# Nanobody substitutions against 6-carboxy-5,6,7,8-tetrahydropterin synthase

The nanobody covers a surface made mostly of loops on 6-carboxy-5,6,7,8-tetrahydropterin synthase from Actinomycetes, where hydrophobic side chains lie among acidic residues and accessible backbone. All structures and binding effects here are computed rather than measured, and may be mistaken.

Target sequence: MFEITKRFTIEAAHFLPLVPDQHPCANMHGHSYVVEVSVAGELDEYGWVMDFAEIGSVFEPIRTLLDHRLLNDVAGLENPTSEIMSQWIFESMRPNVPRLAWVKVSETATSSSTYRPG

Starting nanobody: QVQLVESGGGLAQAGGSLRLSCAASGRTSGIRAVAWFRQPPGKEREFVAAGRWSTDNTYYADSVKGRFTISRDNAKNTVYLQMNSLKPEDTAVYYCAAYAISADDPTKVLKYWGQGTQVTVSS

Computed backbone of the complex, before any changes:
Amino acid sequence: MFEITKRFTIEAAHFLPLVPDQHPCANMHGHSYVVEVSVAGELDEYGWVMDFAEIGSVFEPIRTLLDHRLLNDVAGLENPTSEIMSQWIFESMRPNVPRLAWVKVSETATSSSTYRPG
Amino acid sequence: QVQLVESGGGLAQAGGSLRLSCAASGRTSGIRAVAWFRQPPGKEREFVAAGRWSTDNTYYADSVKGRFTISRDNAKNTVYLQMNSLKPEDTAVYYCAAYAISADDPTKVLKYWGQGTQVTVSS
Repeated sequence: MFEITKRFTIEAAHFLPLVPDQHPCANMHGHSYVVEVSVAGELDEYGWVMDFAEIGSVFEPIRTLLDHRLLNDVAGLENPTSEIMSQWIFESMRPNVPRLAWVKVSETATSSSTYRPG
Repeated sequence: QVQLVESGGGLAQAGGSLRLSCAASGRTSGIRAVAWFRQPPGKEREFVAAGRWSTDNTYYADSVKGRFTISRDNAKNTVYLQMNSLKPEDTAVYYCAAYAISADDPTKVLKYWGQGTQVTVSS
């Protein structure tokens, strides 16, 4: 059993409507998000779990929806914590990546949220 | 429910100014932020500017920074978009949207849209 990971970058703005106005996280601002996508399985005839280029192709519509956007404009991301974002991305990719294992969203170098089903 | 009504659109010449208004009515107590979007002819809707309802925190798309200013009048439940140094590429239908905490589920955020106001900038 192998697990492969591909990393993407998204530049987007957000605000968190549910936190109190005085909380630093309430401020509207831009982030450089790192999104890591993991696929698990056995090797195919090429010795791959999945072609990394195919993972990239499945992610590209997500990049188009999120990159250089206000995340709160995206349906399902009206309250776009990194937890909700990771789940939203996972569910968006899963129909085209049946062996998708998890999605991780990092807002900073030191903090991240991972969604895995189950 | 929240209702939003945009006004102040119209025809301007390049280099001119317009001020848009977004008046909120109904259940405004749950509103946390208001944003302006625009849809240019034949293009997808795009973000313009946003501000928190109860603070001075604002954020602008790069294409409008320095030219557009979002502000509010708390007494009138109204958010404004001051558009200066207008360019023909600013031509679009402008929409406001409000982000509000759901009355039924305080962990949910609802988005409400206005009907839009046309801005046309001639060269």

Numbering is sequential along each chain, not by an antibody scheme. Each trial makes a substitution in the parent, the best nanobody so far.

## Trial 1: R52→V

In CDR2, R52 forms a salt bridge with target D21, hydrogen-bonds to the A26 backbone and rests against A26 and M28. Valine is predicted to impair binding, so the parent stays. The variant cannot be placed reliably on the target. A short, nonpolar side chain presumably cannot replace arginine's polar links.

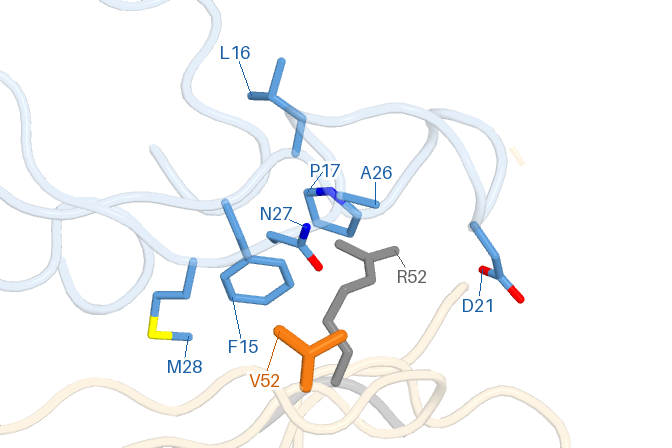
R52→V near target D21, A26 and M28, with the old side chain gray, the new one orange and target residues blue. These views use one predicted model apiece and draw its polar contacts as dashes; the text follows the consensus of the predictions, so the two can differ.

## Trial 2: Y59→F

Y59 in CDR2 lies against target A13, M28 and H29. Phenylalanine scores about level with the parent and is not adopted. Its ring touches the same residues, suggesting that the hydroxyl contributes little.

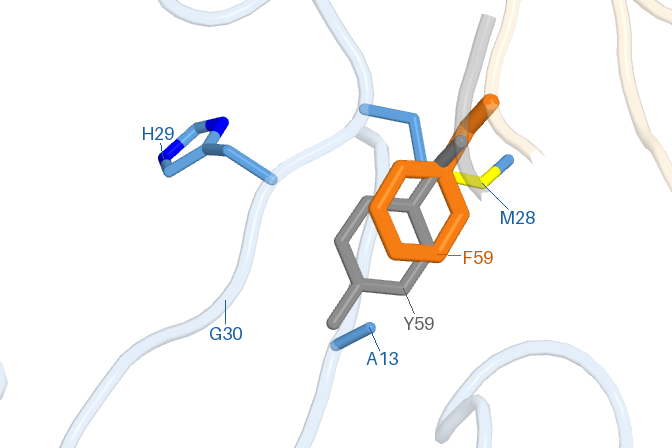
Y59→F beside target A13, M28 and H29.

## Trial 3: Y99→S

In CDR3, Y99 contacts target F15 and N72 and hydrogen-bonds to the N72 backbone. The serine variant is expected to be a much weaker binder and is dropped. No dependable model of the complex emerges, but losing the ring probably removes important packing against F15.

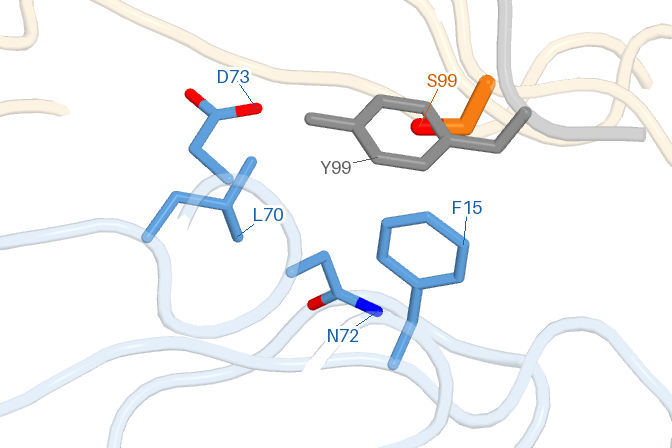
Y99→S with target F15, L70, N72 and D73.

## Trial 4: Y59→L

Leucine replaces the CDR2 tyrosine that touches target A13, M28 and H29. The variant scores above the parent and takes its place. L59 keeps only the M28 contact, while binder F37 gains contact with target L70 and binder R52 gains a hydrogen bond to the target P17 backbone. Removing the ring, which phenylalanine retains, may let the surrounding interface settle more favorably.

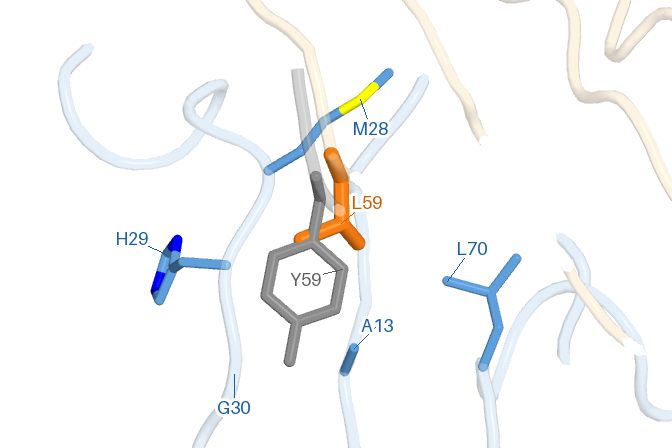
Y59→L with target A13, M28, H29 and L70.

## Trial 5: V109→Y

V109 in CDR3 sits among target P17, L18, E78 and N79. Tyrosine is predicted to impair binding severely, and valine stays. The variant's placement is uncertain; the large ring plausibly overfills a space that suits valine.

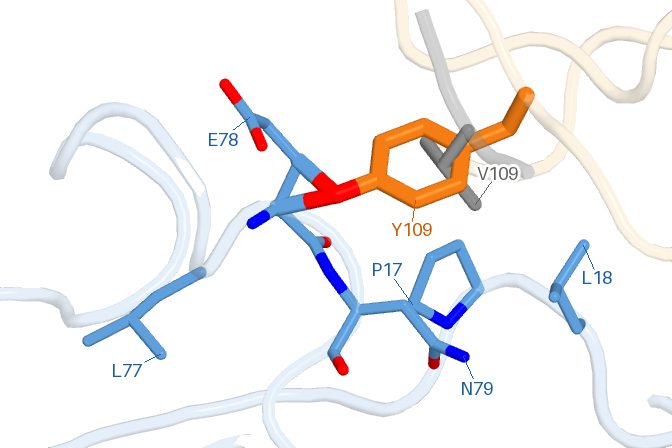
V109→Y among target P17, L18, E78 and N79.

## Trial 6: G51→Q

G51 in CDR2 only grazes target M28. Glutamine leaves predicted binding essentially unchanged, and the parent is retained. Q51 is just as marginal to the interface, and binder R52 loses its hydrogen bond to the target P17 backbone. The added side chain appears to find nothing useful on the target.

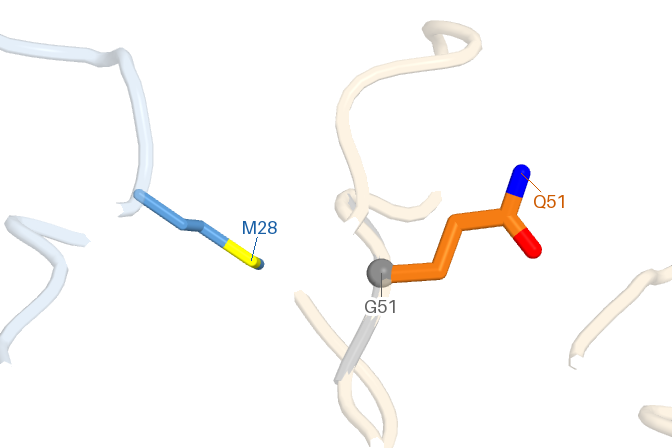
G51→Q near target M28.

## Trial 7: V109→A

Alanine shortens the CDR3 valine that contacts target P17, L18, E78 and N79. This variant scores below the parent and is set aside. A109 reaches only E78, so valine's branches probably provide useful packing across the two target loops.

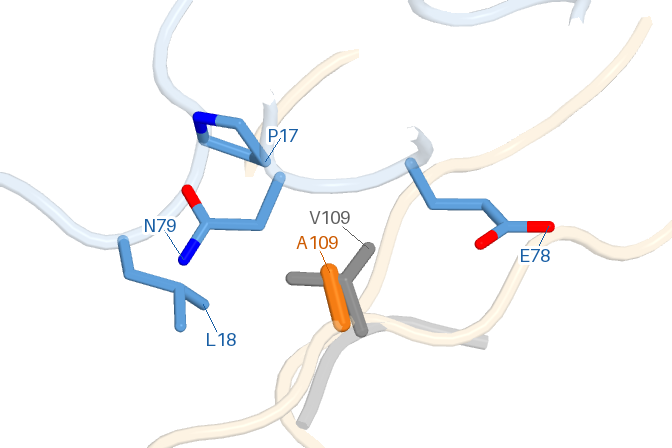
V109→A with target P17, L18, E78 and N79.

## Trial 8: N57→S

N57 in CDR2 leans on target N27 and M28 and hydrogen-bonds to the M28 backbone. Serine is predicted to improve binding and joins L59 in the parent. S57 preserves the hydrogen bond without the packing. A smaller polar group may make that bond with less crowding, though the contacts alone do not explain the gain.

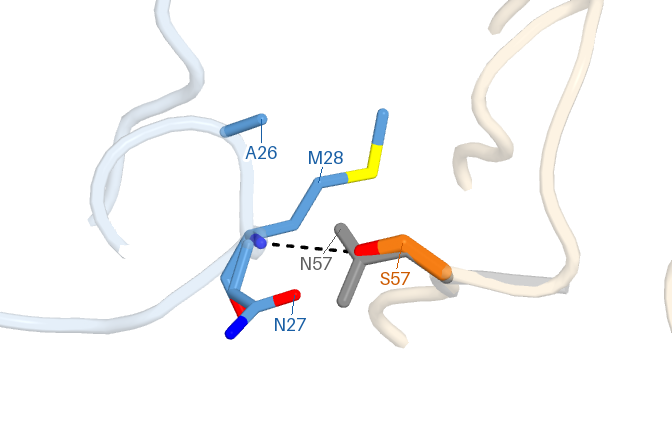
N57→S beside target A26, N27 and M28.

## Trial 9: R52→K

R52 in CDR2 now hydrogen-bonds to the target backbone at L16, P17, V19 and A26, pairs with D21 and touches A26 and M28. With lysine, the nanobody is expected to be a weaker binder, so arginine remains.

K52 keeps the salt bridge and the M28 contact but none of the backbone bonds, and binder F37 loses contact with target L70. Taken with the valine result, this suggests that length and charge are not enough: the site favors arginine's guanidinium group, which donates hydrogen bonds in several directions.

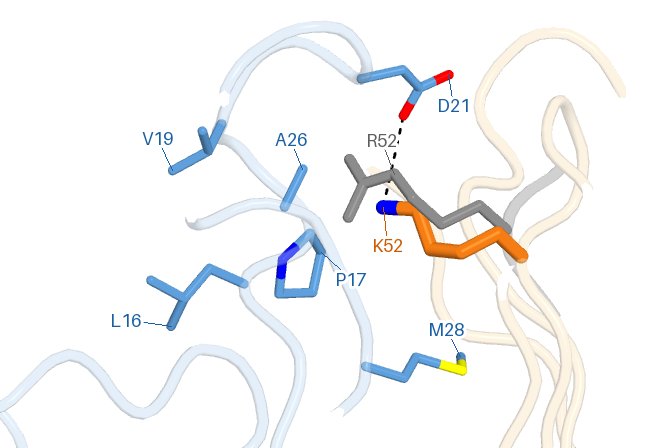
R52→K with target L16, P17, V19, D21, A26 and M28.

## Trial 10: Y99→W

In the current parent, CDR3 residue Y99 meets target F15, N72 and E78 and hydrogen-bonds to the N72 backbone. The tryptophan variant is expected to be a stronger binder and becomes the parent, carrying L59 and S57 along.

W99 keeps those interactions and also reaches target L70. Elsewhere, binder F37 loses contact with L70, and binder R52 with target M28. The broader ring likely covers this hydrophobic patch more fully, which fits the steep predicted loss with serine.

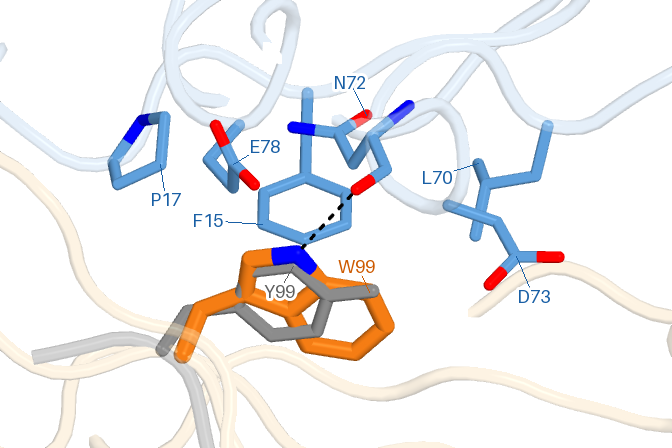
Y99→W with target F15, L70, N72 and E78.

## Trial 11: R32→N

In CDR1, R32 rests on target P17, hydrogen-bonds to the P17 and V19 backbone and forms a salt bridge with D21. Asparagine scores below the parent and is not kept. N32 holds on to P17 but loses V19 and D21, while binder R52 loses its own bond to P17. The shorter, neutral side chain apparently cannot span this loop or complement its charge.

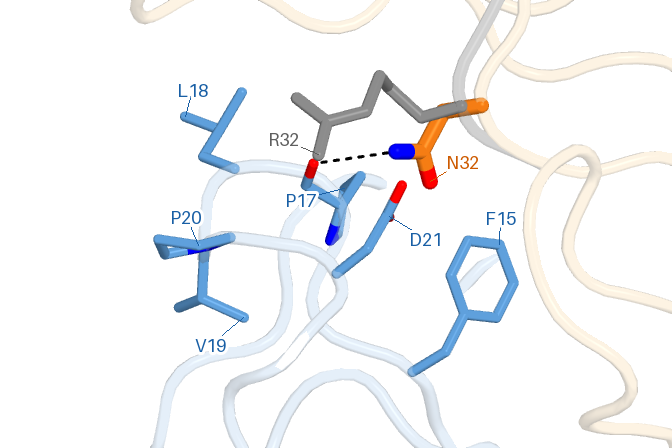
R32→N beside target P17, V19 and D21.

## Trial 12: R32→Y

Tyrosine replaces the same CDR1 arginine, which engages target P17, V19 and D21. The variant scores far below the parent and is discarded. Its binding arrangement cannot be modelled with confidence. Tyrosine lacks the positive charge, as asparagine does, and its rigid ring may also crowd the loop.

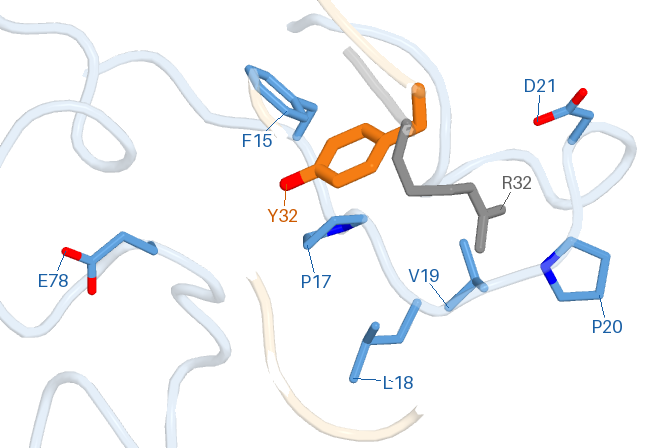
R32→Y near target P17, V19, D21 and E78.

## Trial 13: T58→N

T58 in CDR2 makes only glancing contact with target M28. Asparagine is predicted to make little difference to binding, so threonine stays. N58 likewise just brushes M28, and the position probably contributes little with either residue.

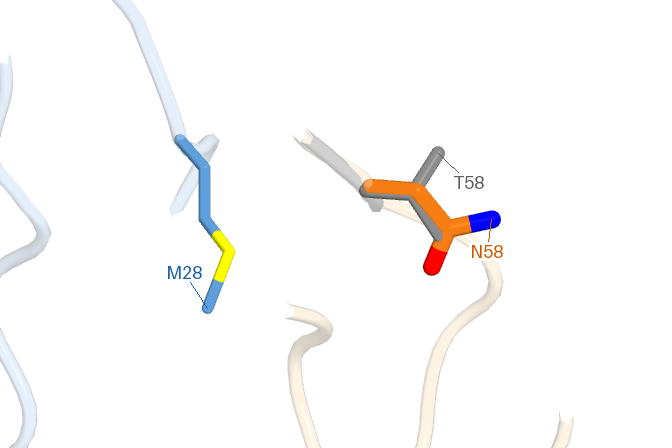
T58→N near target M28.

## Trial 14: V109→T

Threonine swaps a methyl for a hydroxyl on the CDR3 valine lying against target P17, L18, E78 and N79. The substitution is predicted to impair binding and is not carried forward. T109 retains P17 and E78 but loses L18 and N79. Alongside the alanine and tyrosine results, this suggests that both size and nonpolar character matter here.

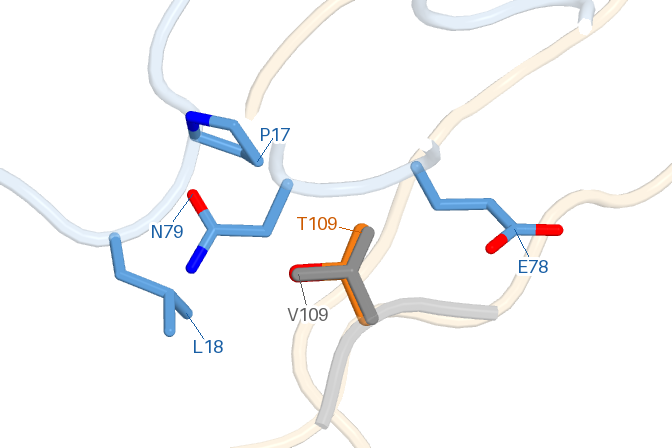
V109→T among target P17, L18, E78 and N79.

## Trial 15: K111→D

K111 in CDR3 forms a salt bridge with target D73 and hydrogen-bonds to its backbone. The aspartate variant is expected to be a weaker binder, and the parent stands.

D111 loses these links and puts a negative charge near target E78. Binder W99 loses contact with target L70, while binder F37 and W113 gain contacts with target L70 and D73, respectively. Trading attraction for repulsion likely outweighs the added packing.

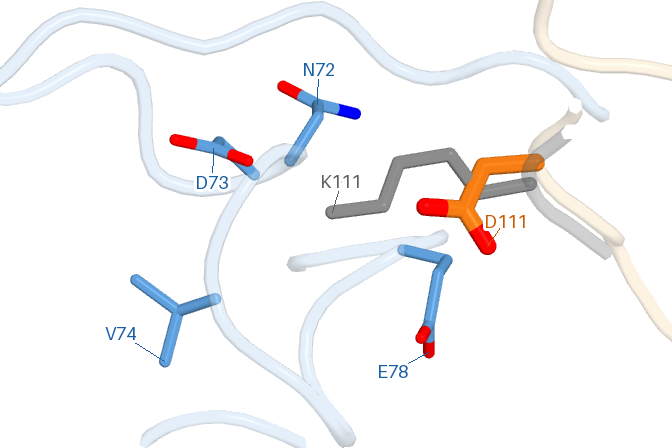
K111→D with target N72, D73, V74 and E78.

## Final design: N57→S, Y59→L and Y99→W

The best design is the parent established in trial 10. It scores far above the starting nanobody, and its interface is modelled with confidence.

Final sequence: QVQLVESGGGLAQAGGSLRLSCAASGRTSGIRAVAWFRQPPGKEREFVAAGRWSTDSTLYADSVKGRFTISRDNAKNTVYLQMNSLKPEDTAVYYCAAWAISADDPTKVLKYWGQGTQVTVSS

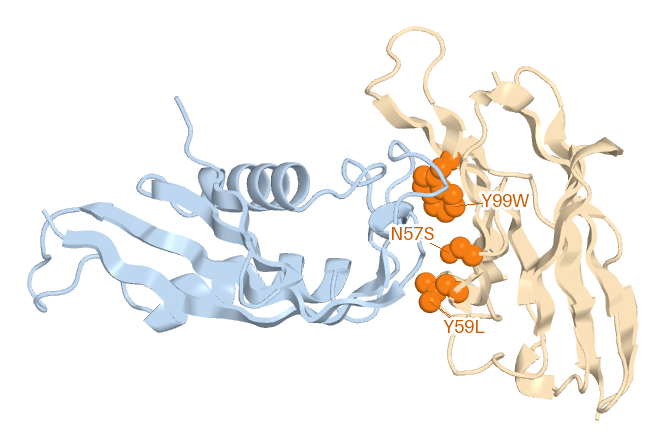
The whole final complex, with the target pale blue, the binder pale orange and the side chains from N57→S, Y59→L and Y99→W as orange spheres.

## What this target wants from a binder

The predictions favor arginines at binder positions 32 and 52, where they pair with target D21 and hydrogen-bond to the nearby backbone. They also favor a positive charge facing target D73, supplied by binder K111. Framework R45 pairs with D73 too, although it is untested.

For packing, the preferred residues are a large aromatic at binder position 99, with tryptophan covering target F15 and L70, and a compact, nonpolar valine at 109 against target P17 and L18. Near target M28, smaller side chains are favored: serine at binder position 57 keeps the backbone hydrogen bond, and leucine at 59 is preferred to the aromatics tried, despite making no notable target contact in the final model.

Predicted binding suffers when either arginine at 32 or 52 is replaced, when position 99 loses its ring, when 109 becomes bulky, smaller or polar, or when 111 turns acidic, so these are the changes to avoid. The substitutions tried at the peripheral positions 51 and 58 offer no predicted benefit.